Designing a minibinder against a DUF4440 domain-containing protein

This site asks a binder to cover nonpolar surface while accommodating the charged groups around it. On the target, a DUF4440 domain-containing protein from Betaproteobacteria, helices present leucines and alanines among glutamates, while neighboring strands and loops mix aromatic rings with arginines.

Target sequence: MSEPDDDFFRGLEQRRTRALVDRDLVLIERLHAPDYELLTPAGRAFSRERYLAEIAAGPFYAAWHHGPMRVRRSTTMAVVRYVAELGFPSGRTLRCWHTDSYELRGDVWQAVWSQATALPAADGER

Starting binder, 67 residues: QPLPDIAELRRTFSPKTVRAAVRVWLARQEAAEQGYAAEDPFLDGSVPDFARRIDFDEPIDRILRAN

Folding the sequences together gives this model.
């Protein structure tokens, strides 16, 4: 069996984040490991249960744009890092470094940890 | 905000997650009724403390039984 290349993980992150924006619950459930956790720029942790409950209850993201993605990988783990531009239902936006780790769980690659670190505001943004 | 599609949630998630989603939805509806602006959970966290403290067990049970 051939191992996934960097573009596999870039595509996986694109599919995962598209699913989150579109609230494709089946794909969201499939792509997030049982021990998944998100750390936000405010330092809040969303467990898998809480994250899925929030997204299931209503819109959570309005847009998700990806800068160039860097990938580091092994046979069973991968990390994707890029600058994200996030839009939210309120109309607010955020630029952040977004780092996602993936693990091979059985024969499915699943997100395990996501962390967002806010970028400094560009000229006058706060 | 319309109620989530309960049948879809049940097909997709565990009963615990389904219950948690309905709880979040109810808390959001209560916050809106009290005049709170819609918040972005990623940026601000979830609903206000008063809504989180409400005992939603009975209305959750009603919603789940009805669907």
């Amino acid at each position: 069996m051939s191992e996934p290349d960097d573009d596999f993980f870039r595509g996986l992150e694109q599919r995962r984040t598209r699913a989150l924006v579109d609230r494709d619950l089946v794909l969201i459930e499939r792509l997030h490991a049982p021990d998944y956790e998100l750390l936000t720029p405010a330092g809040r942790a969303f467990s898998r249960e809480r994250y899925l409950a929030e997204i299931a209850a209503g819109p959570f993201y309005a847009a998700w744009h990806h800068g160039p993605m860097r990938v580091r990988r092994s046979t069973t783990m991968a990390v994707v890092r890029y600058v994200a531009e996030l839009g939210f239902p309120s109309g607010r936006t955020l630029r952040c470094w977004h780092t996602d780790s993936y693990e091979l769980r059985g024969d499915v690659w699943q997100a395990v940890w996501s962390q967002a670190t806010a970028l400094p505001a560009a000229d006058g943004e706060r | 905000q319309p109620l989530p599609d309960i049948a879809e949630l049940r097909r997709t998630f565990s009963p615990k997650t389904v219950r948690a989603a309905v709880r979040v939805w109810l808390a959001r509806q209560e916050a809106a009724e009290q005049g709170y602006a819609a918040e972005d959970p990623f940026l601000d966290g979830s609903v206000p403390d008063f809504a989180r403290r409400i005992d939603f067990d009975e209305p959750i049970d009603r919603i789940l039984r009805a669907n």

All structures and binding effects described here are computed predictions, not measurements. Each candidate makes one substitution in the working design, the best binder so far, and is compared with it.

1. Problem: Binder T17, in helix 2, only grazes target E49, L52 and A53. What does T17→I do? Solution: The candidate ranks better and becomes the working design. I17 packs against target E49 and L52. A longer, nonpolar side chain probably fills space that threonine leaves beside the leucine and the glutamate's carbon atoms.

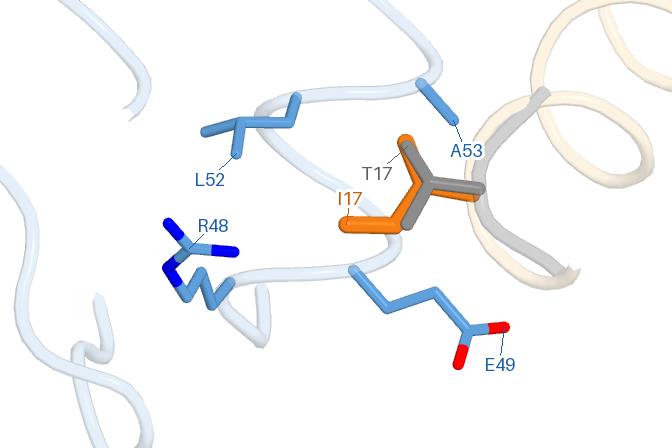
T17→I near target R48, E49, L52 and A53, with the old side chain gray, the new one orange and target residues blue. Each close-up shows one of several predicted models, with close polar atoms joined by dashes; the discussion ignores those that don't recur across predictions.

2. Problem: Binder F13, in the loop before helix 2, rests on target L25, E29 and L52. How does F13→W fare? Solution: It is computed to be unfavorable, so F13 stays. Tryptophan keeps those neighbors, adds target I28 and A56, and hydrogen-bonds to the backbone of target L25. These contacts do not explain the decline, although fitting the larger double ring may carry a cost.

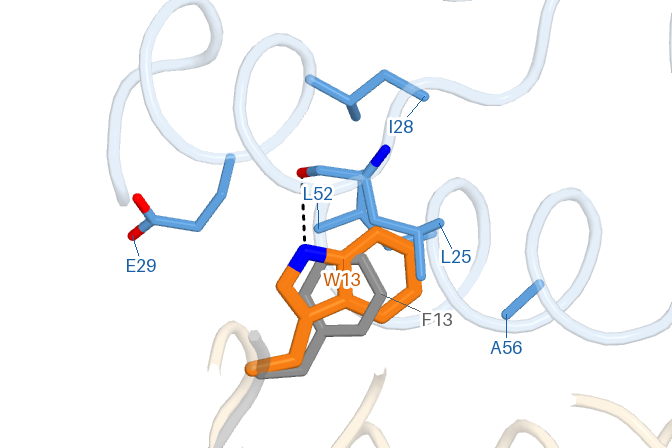
F13→W with target L25, I28, E29, L52 and A56.

3. Problem: Binder loop residue D40 lies against target F88, S90 and R92, hydrogen-bonding to the serine and forming a salt bridge with the arginine. What follows from D40→N? Solution: The ranking is about level, and D40 stays. N40 touches target F60 and F88 and hydrogen-bonds to the F60 backbone. Binder L9 leaves target A56, and binder D44 loses its salt bridge to target R92, but binder E39 gains one. The new interactions may offset the losses.

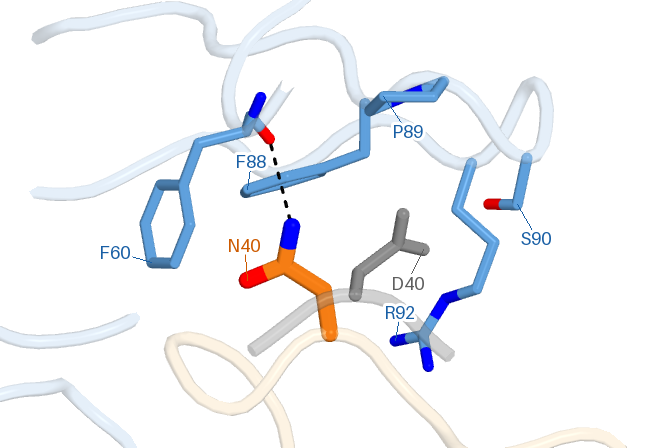
D40→N with target F60, F88, P89, S90 and R92.

4. Problem: F13→Y adds a hydroxyl to the binder ring that meets target L25, E29 and L52. Does it matter? Solution: The computed effect is roughly neutral, and F13 remains. Tyrosine keeps the same partners, though binder T12 loses contact with target E29. A single aromatic ring seems to suit this position, with or without the hydroxyl.

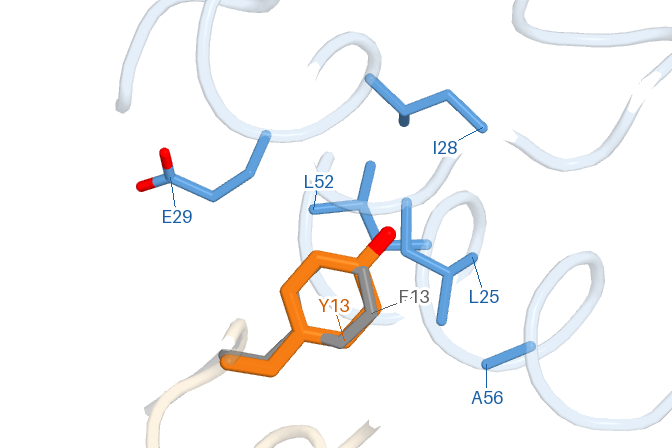
F13→Y with target L25, I28, E29, L52 and A56.

5. Problem: Binder E8, in helix 1, leans on target L25. What is the effect of E8→F? Solution: The candidate ranks about the same and is set aside. F8 covers both target L25 and V26, so extra nonpolar contact here apparently counts for little.

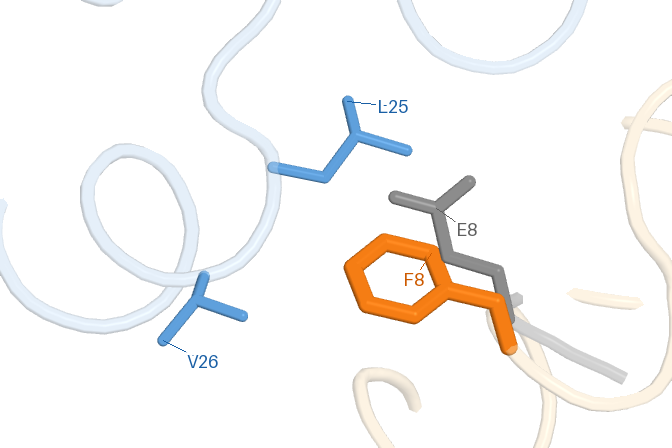
E8→F beside target L25 and V26.

6. Problem: Binder L9, also in helix 1, touches target A56. How does L9→F compare? Solution: It ranks worse, and leucine is kept. F9 retains target A56 and reaches target L25, so lost contact is not the explanation. The rigid ring may fit less comfortably than leucine.

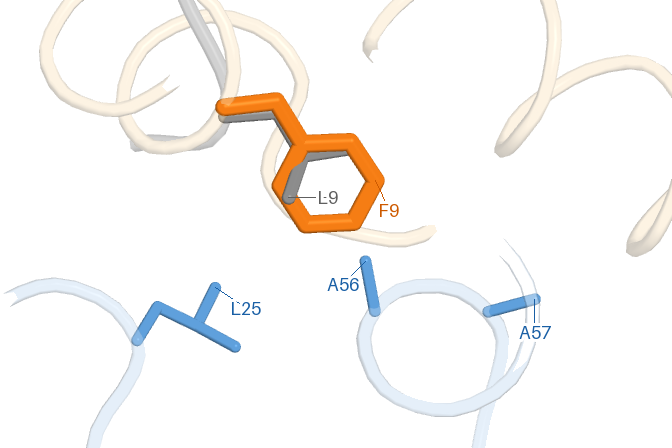
L9→F with target L25, A56 and A57.

7. Problem: Binder A21, in helix 2, sits against target A53. What happens with A21→D? Solution: The substitution is computed to be strongly unfavorable and is discarded. The binder cannot be placed reliably, so its new contacts are unknown. A likely cause is that a carboxylate facing this nonpolar patch must shed water without gaining a compensating partner.

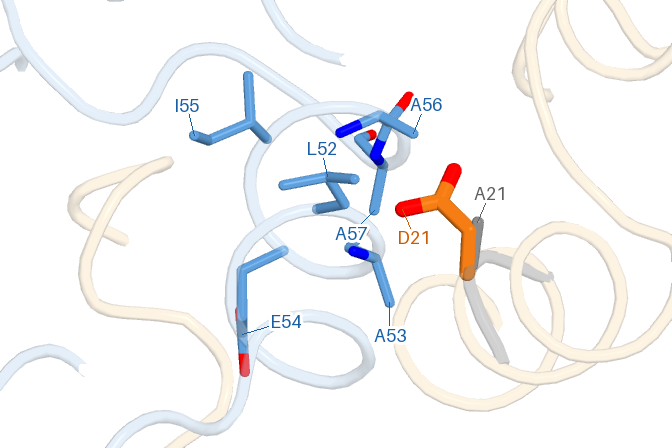
A21→D, laid onto the earlier design's pose, with target L52, A53, E54, I55, A56 and A57.

8. Problem: Binder T12, in helix 1, contacts target L25, V26 and E29. Where does T12→I rank? Solution: It comes out about even, leaving T12 in place. Isoleucine meets the same residues, while binder E8 loses contact with target L25. Threonine may already cover this patch adequately.

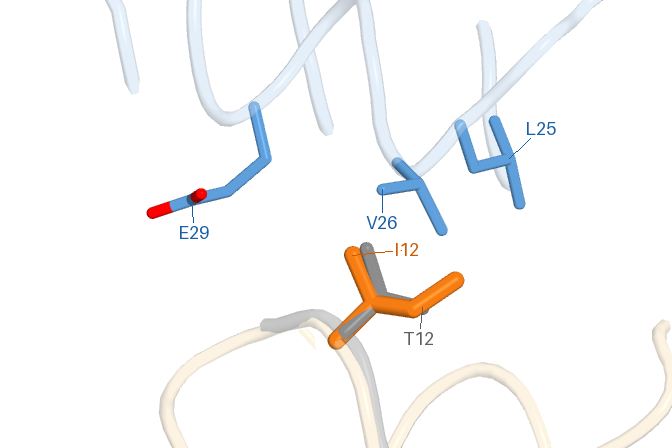
T12→I with target L25, V26 and E29.

9. Problem: Q1, at the binder's N-terminus, only brushes target A57, G58 and P59. What does Q1→M change? Solution: The ranking hardly moves, and Q1 stays. Methionine makes equally faint contact, which suggests that the terminus is too loosely engaged for its side chain to matter much.

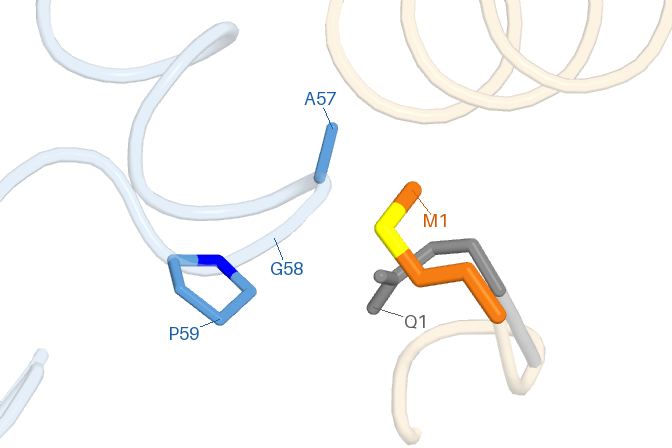
Q1→M near target A57, G58 and P59.

10. Problem: Binder loop residue S46 hydrogen-bonds to target R50 and E54. How does S46→D fare? Solution: It is computed to be about neutral and is not adopted. D46 has no consistent partner on the target. The serine's hydrogen bonds therefore seem dispensable, perhaps because water can replace them.

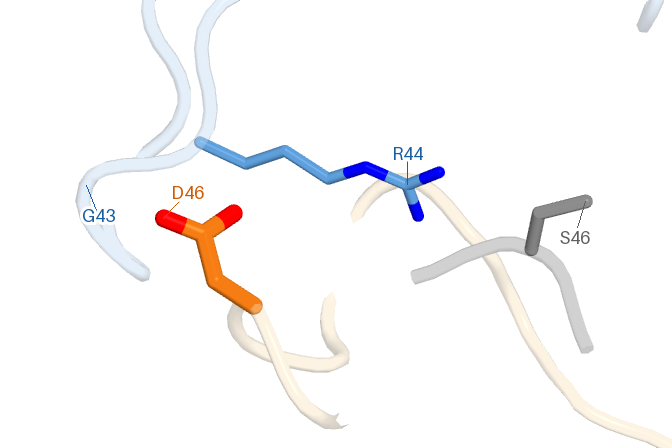
S46→D, with the old binder laid onto the new pose, near target G43 and R44.

11. Problem: Binder K16, in helix 2, lies along target E49 and forms a salt bridge with it. What does the charge reversal K16→D do? Solution: The candidate ranks about the same, and K16 remains. D16 puts a negative charge near target E49, so the contacts alone would suggest a penalty. Solvent may screen the attraction and the repulsion alike.

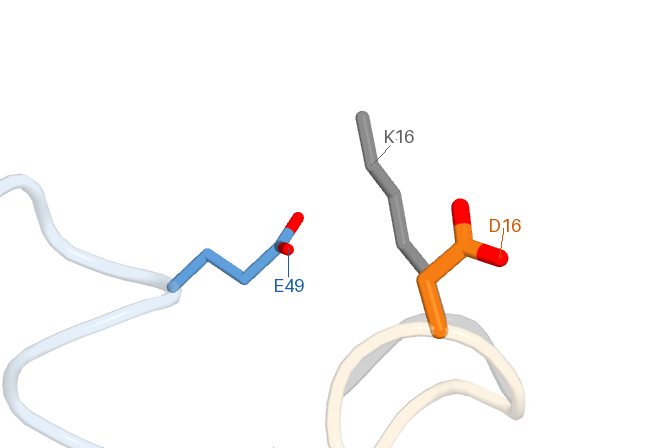
K16→D beside target E49.

12. Problem: Binder loop residue P41 rests against target E54 and F60. What comes of P41→V? Solution: This substitution is computed to be favorable and joins T17→I in the working design. V41 packs against target R44 and hydrogen-bonds to it through the binder backbone. Elsewhere, binder A20, V24 and E39 gain contact with target E49, A53 and F88, respectively, while binder D40 gives up target F88 and S90. Removing proline's ring constraint probably lets the loop settle differently, so the gain may owe more to backbone shape than to valine itself.

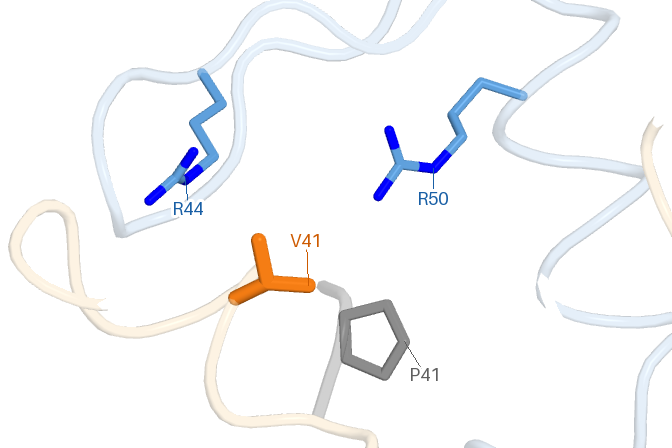
P41→V, with the old binder laid onto the new pose, near target R44 and R50.

13. Problem: Binder loop residue D49 now forms a salt bridge with target R50. How does D49→G compare? Solution: It ranks worse, so D49 is retained. Glycine makes no lasting contact with the target. The missing charge pair is a plausible cause, and added loop flexibility may contribute.

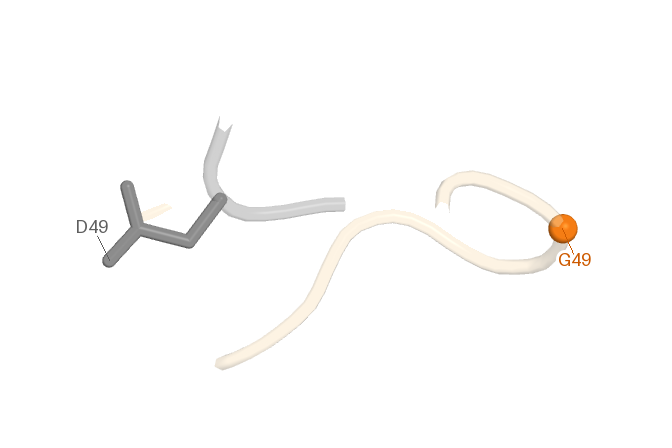
D49→G, with the old binder laid onto the new pose and no target residue close enough to be drawn.

14. Problem: The backbone of binder loop residue G45 hydrogen-bonds to target R44. What is the effect of G45→E? Solution: The ranking is essentially unchanged, and G45 stays. E45 keeps the backbone bond but forms no salt bridge with the arginine. The interaction appears to rely on the main chain, which both residues supply.

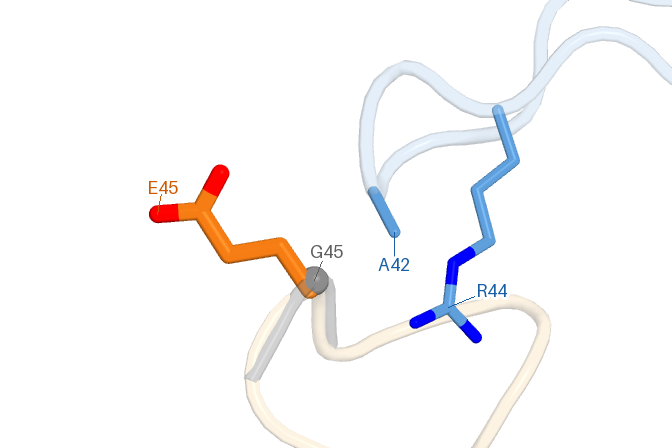
G45→E with target A42 and R44.

15. Problem: E8→N shortens and neutralizes the binder side chain lying on target L25. Where does it rank? Solution: It is about level with the working design, which keeps E8. N8 only skims target L25. Since phenylalanine also makes little difference here, position 8 probably contributes little.

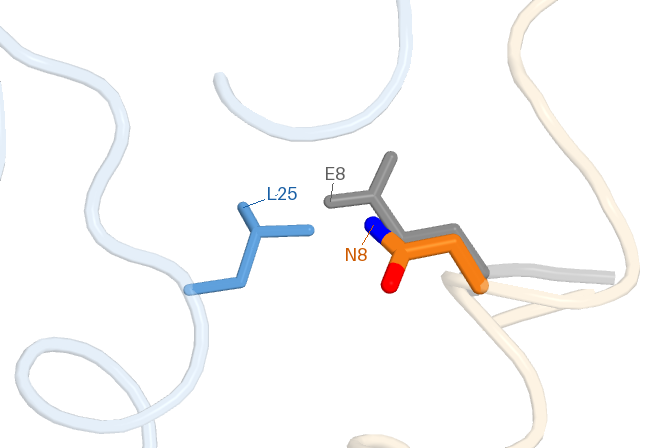
E8→N beside target L25.

16. Problem: Binder loop residue F42 nestles among target L38, T40, P41, F46, F60, Y61 and F88, and its backbone hydrogen-bonds to target T40 and A42. What does F42→I do? Solution: The computed effect is close to neutral, and F42 remains. Isoleucine loses target L38, P41 and Y61 but preserves the other packing and the backbone bonds. Those retained interactions may be enough to seat the loop.

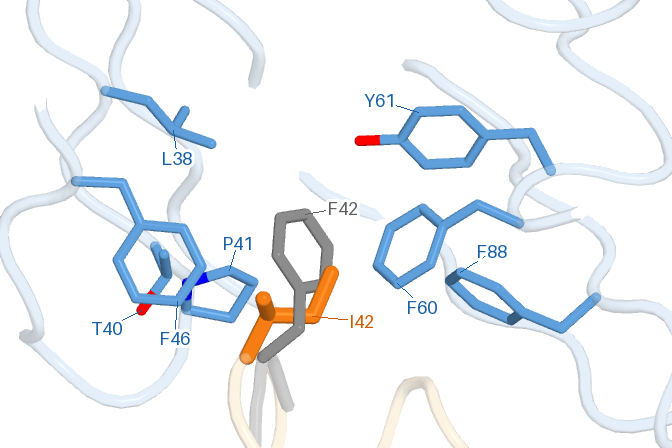
F42→I among target L38, T40, P41, F46, F60, Y61 and F88.

17. Problem: Binder A21 now touches target A53 and A56. How does A21→T fare? Solution: It ranks about the same and is not carried forward. T21 also reaches target A57, and binder D49 gains a salt bridge with target R44, but binder E8 and L9 lose their contacts with target L25 and A56. Room for threonine suggests that aspartate's difficulty is charge more than size.

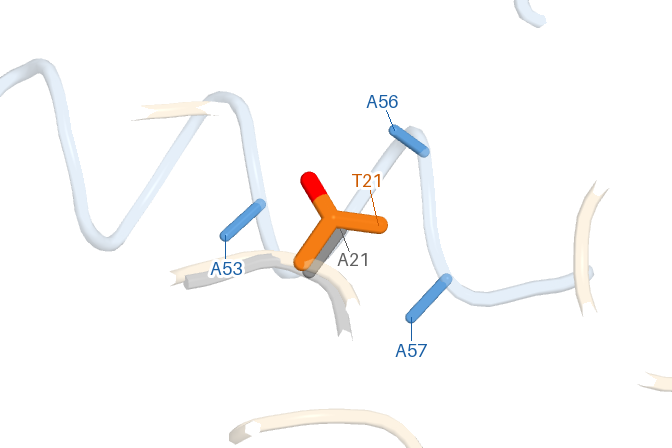
A21→T with target A53, A56 and A57.

The best design overall carries T17→I/P41→V. It ranks far better than the starting binder, and its interface is predicted with confidence.

Final sequence: QPLPDIAELRRTFSPKIVRAAVRVWLARQEAAEQGYAAEDVFLDGSVPDFARRIDFDEPIDRILRAN

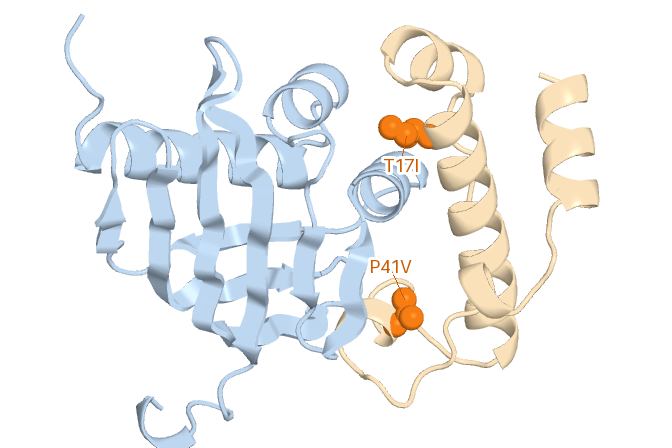
The final complex, with the target pale blue, the binder pale orange and the side chains of T17→I/P41→V as orange spheres.

Against the target's helices, the predictions favor nonpolar side chains of fitting size. Binder position 17 prefers isoleucine to threonine beside target E49 and L52. Position 13 accepts phenylalanine or tyrosine, position 9 prefers leucine to phenylalanine, and position 21 suits a small, uncharged residue facing target A53 and A56.

Against the target's strands and loops, the predictions favor a binder loop that offers backbone hydrogen bonds to target T40, A42 and R44. This goes with valine in place of proline at binder position 41 and a hydrophobic residue, phenylalanine or isoleucine, at 42. Aspartate at binder position 49 is favored over glycine and pairs with target R50. Binder V24, R28 and L43 also contact the target in the model, but their preferences are untested.

Binder positions 1, 8, 12, 16, 40, 45 and 46 tolerate the substitutions tried, so a modelled contact is not always an important one. The predictions argue against extra aromatic bulk at binder positions 9 and 13, against glycine at 49 and, most strongly, against a negative charge at 21.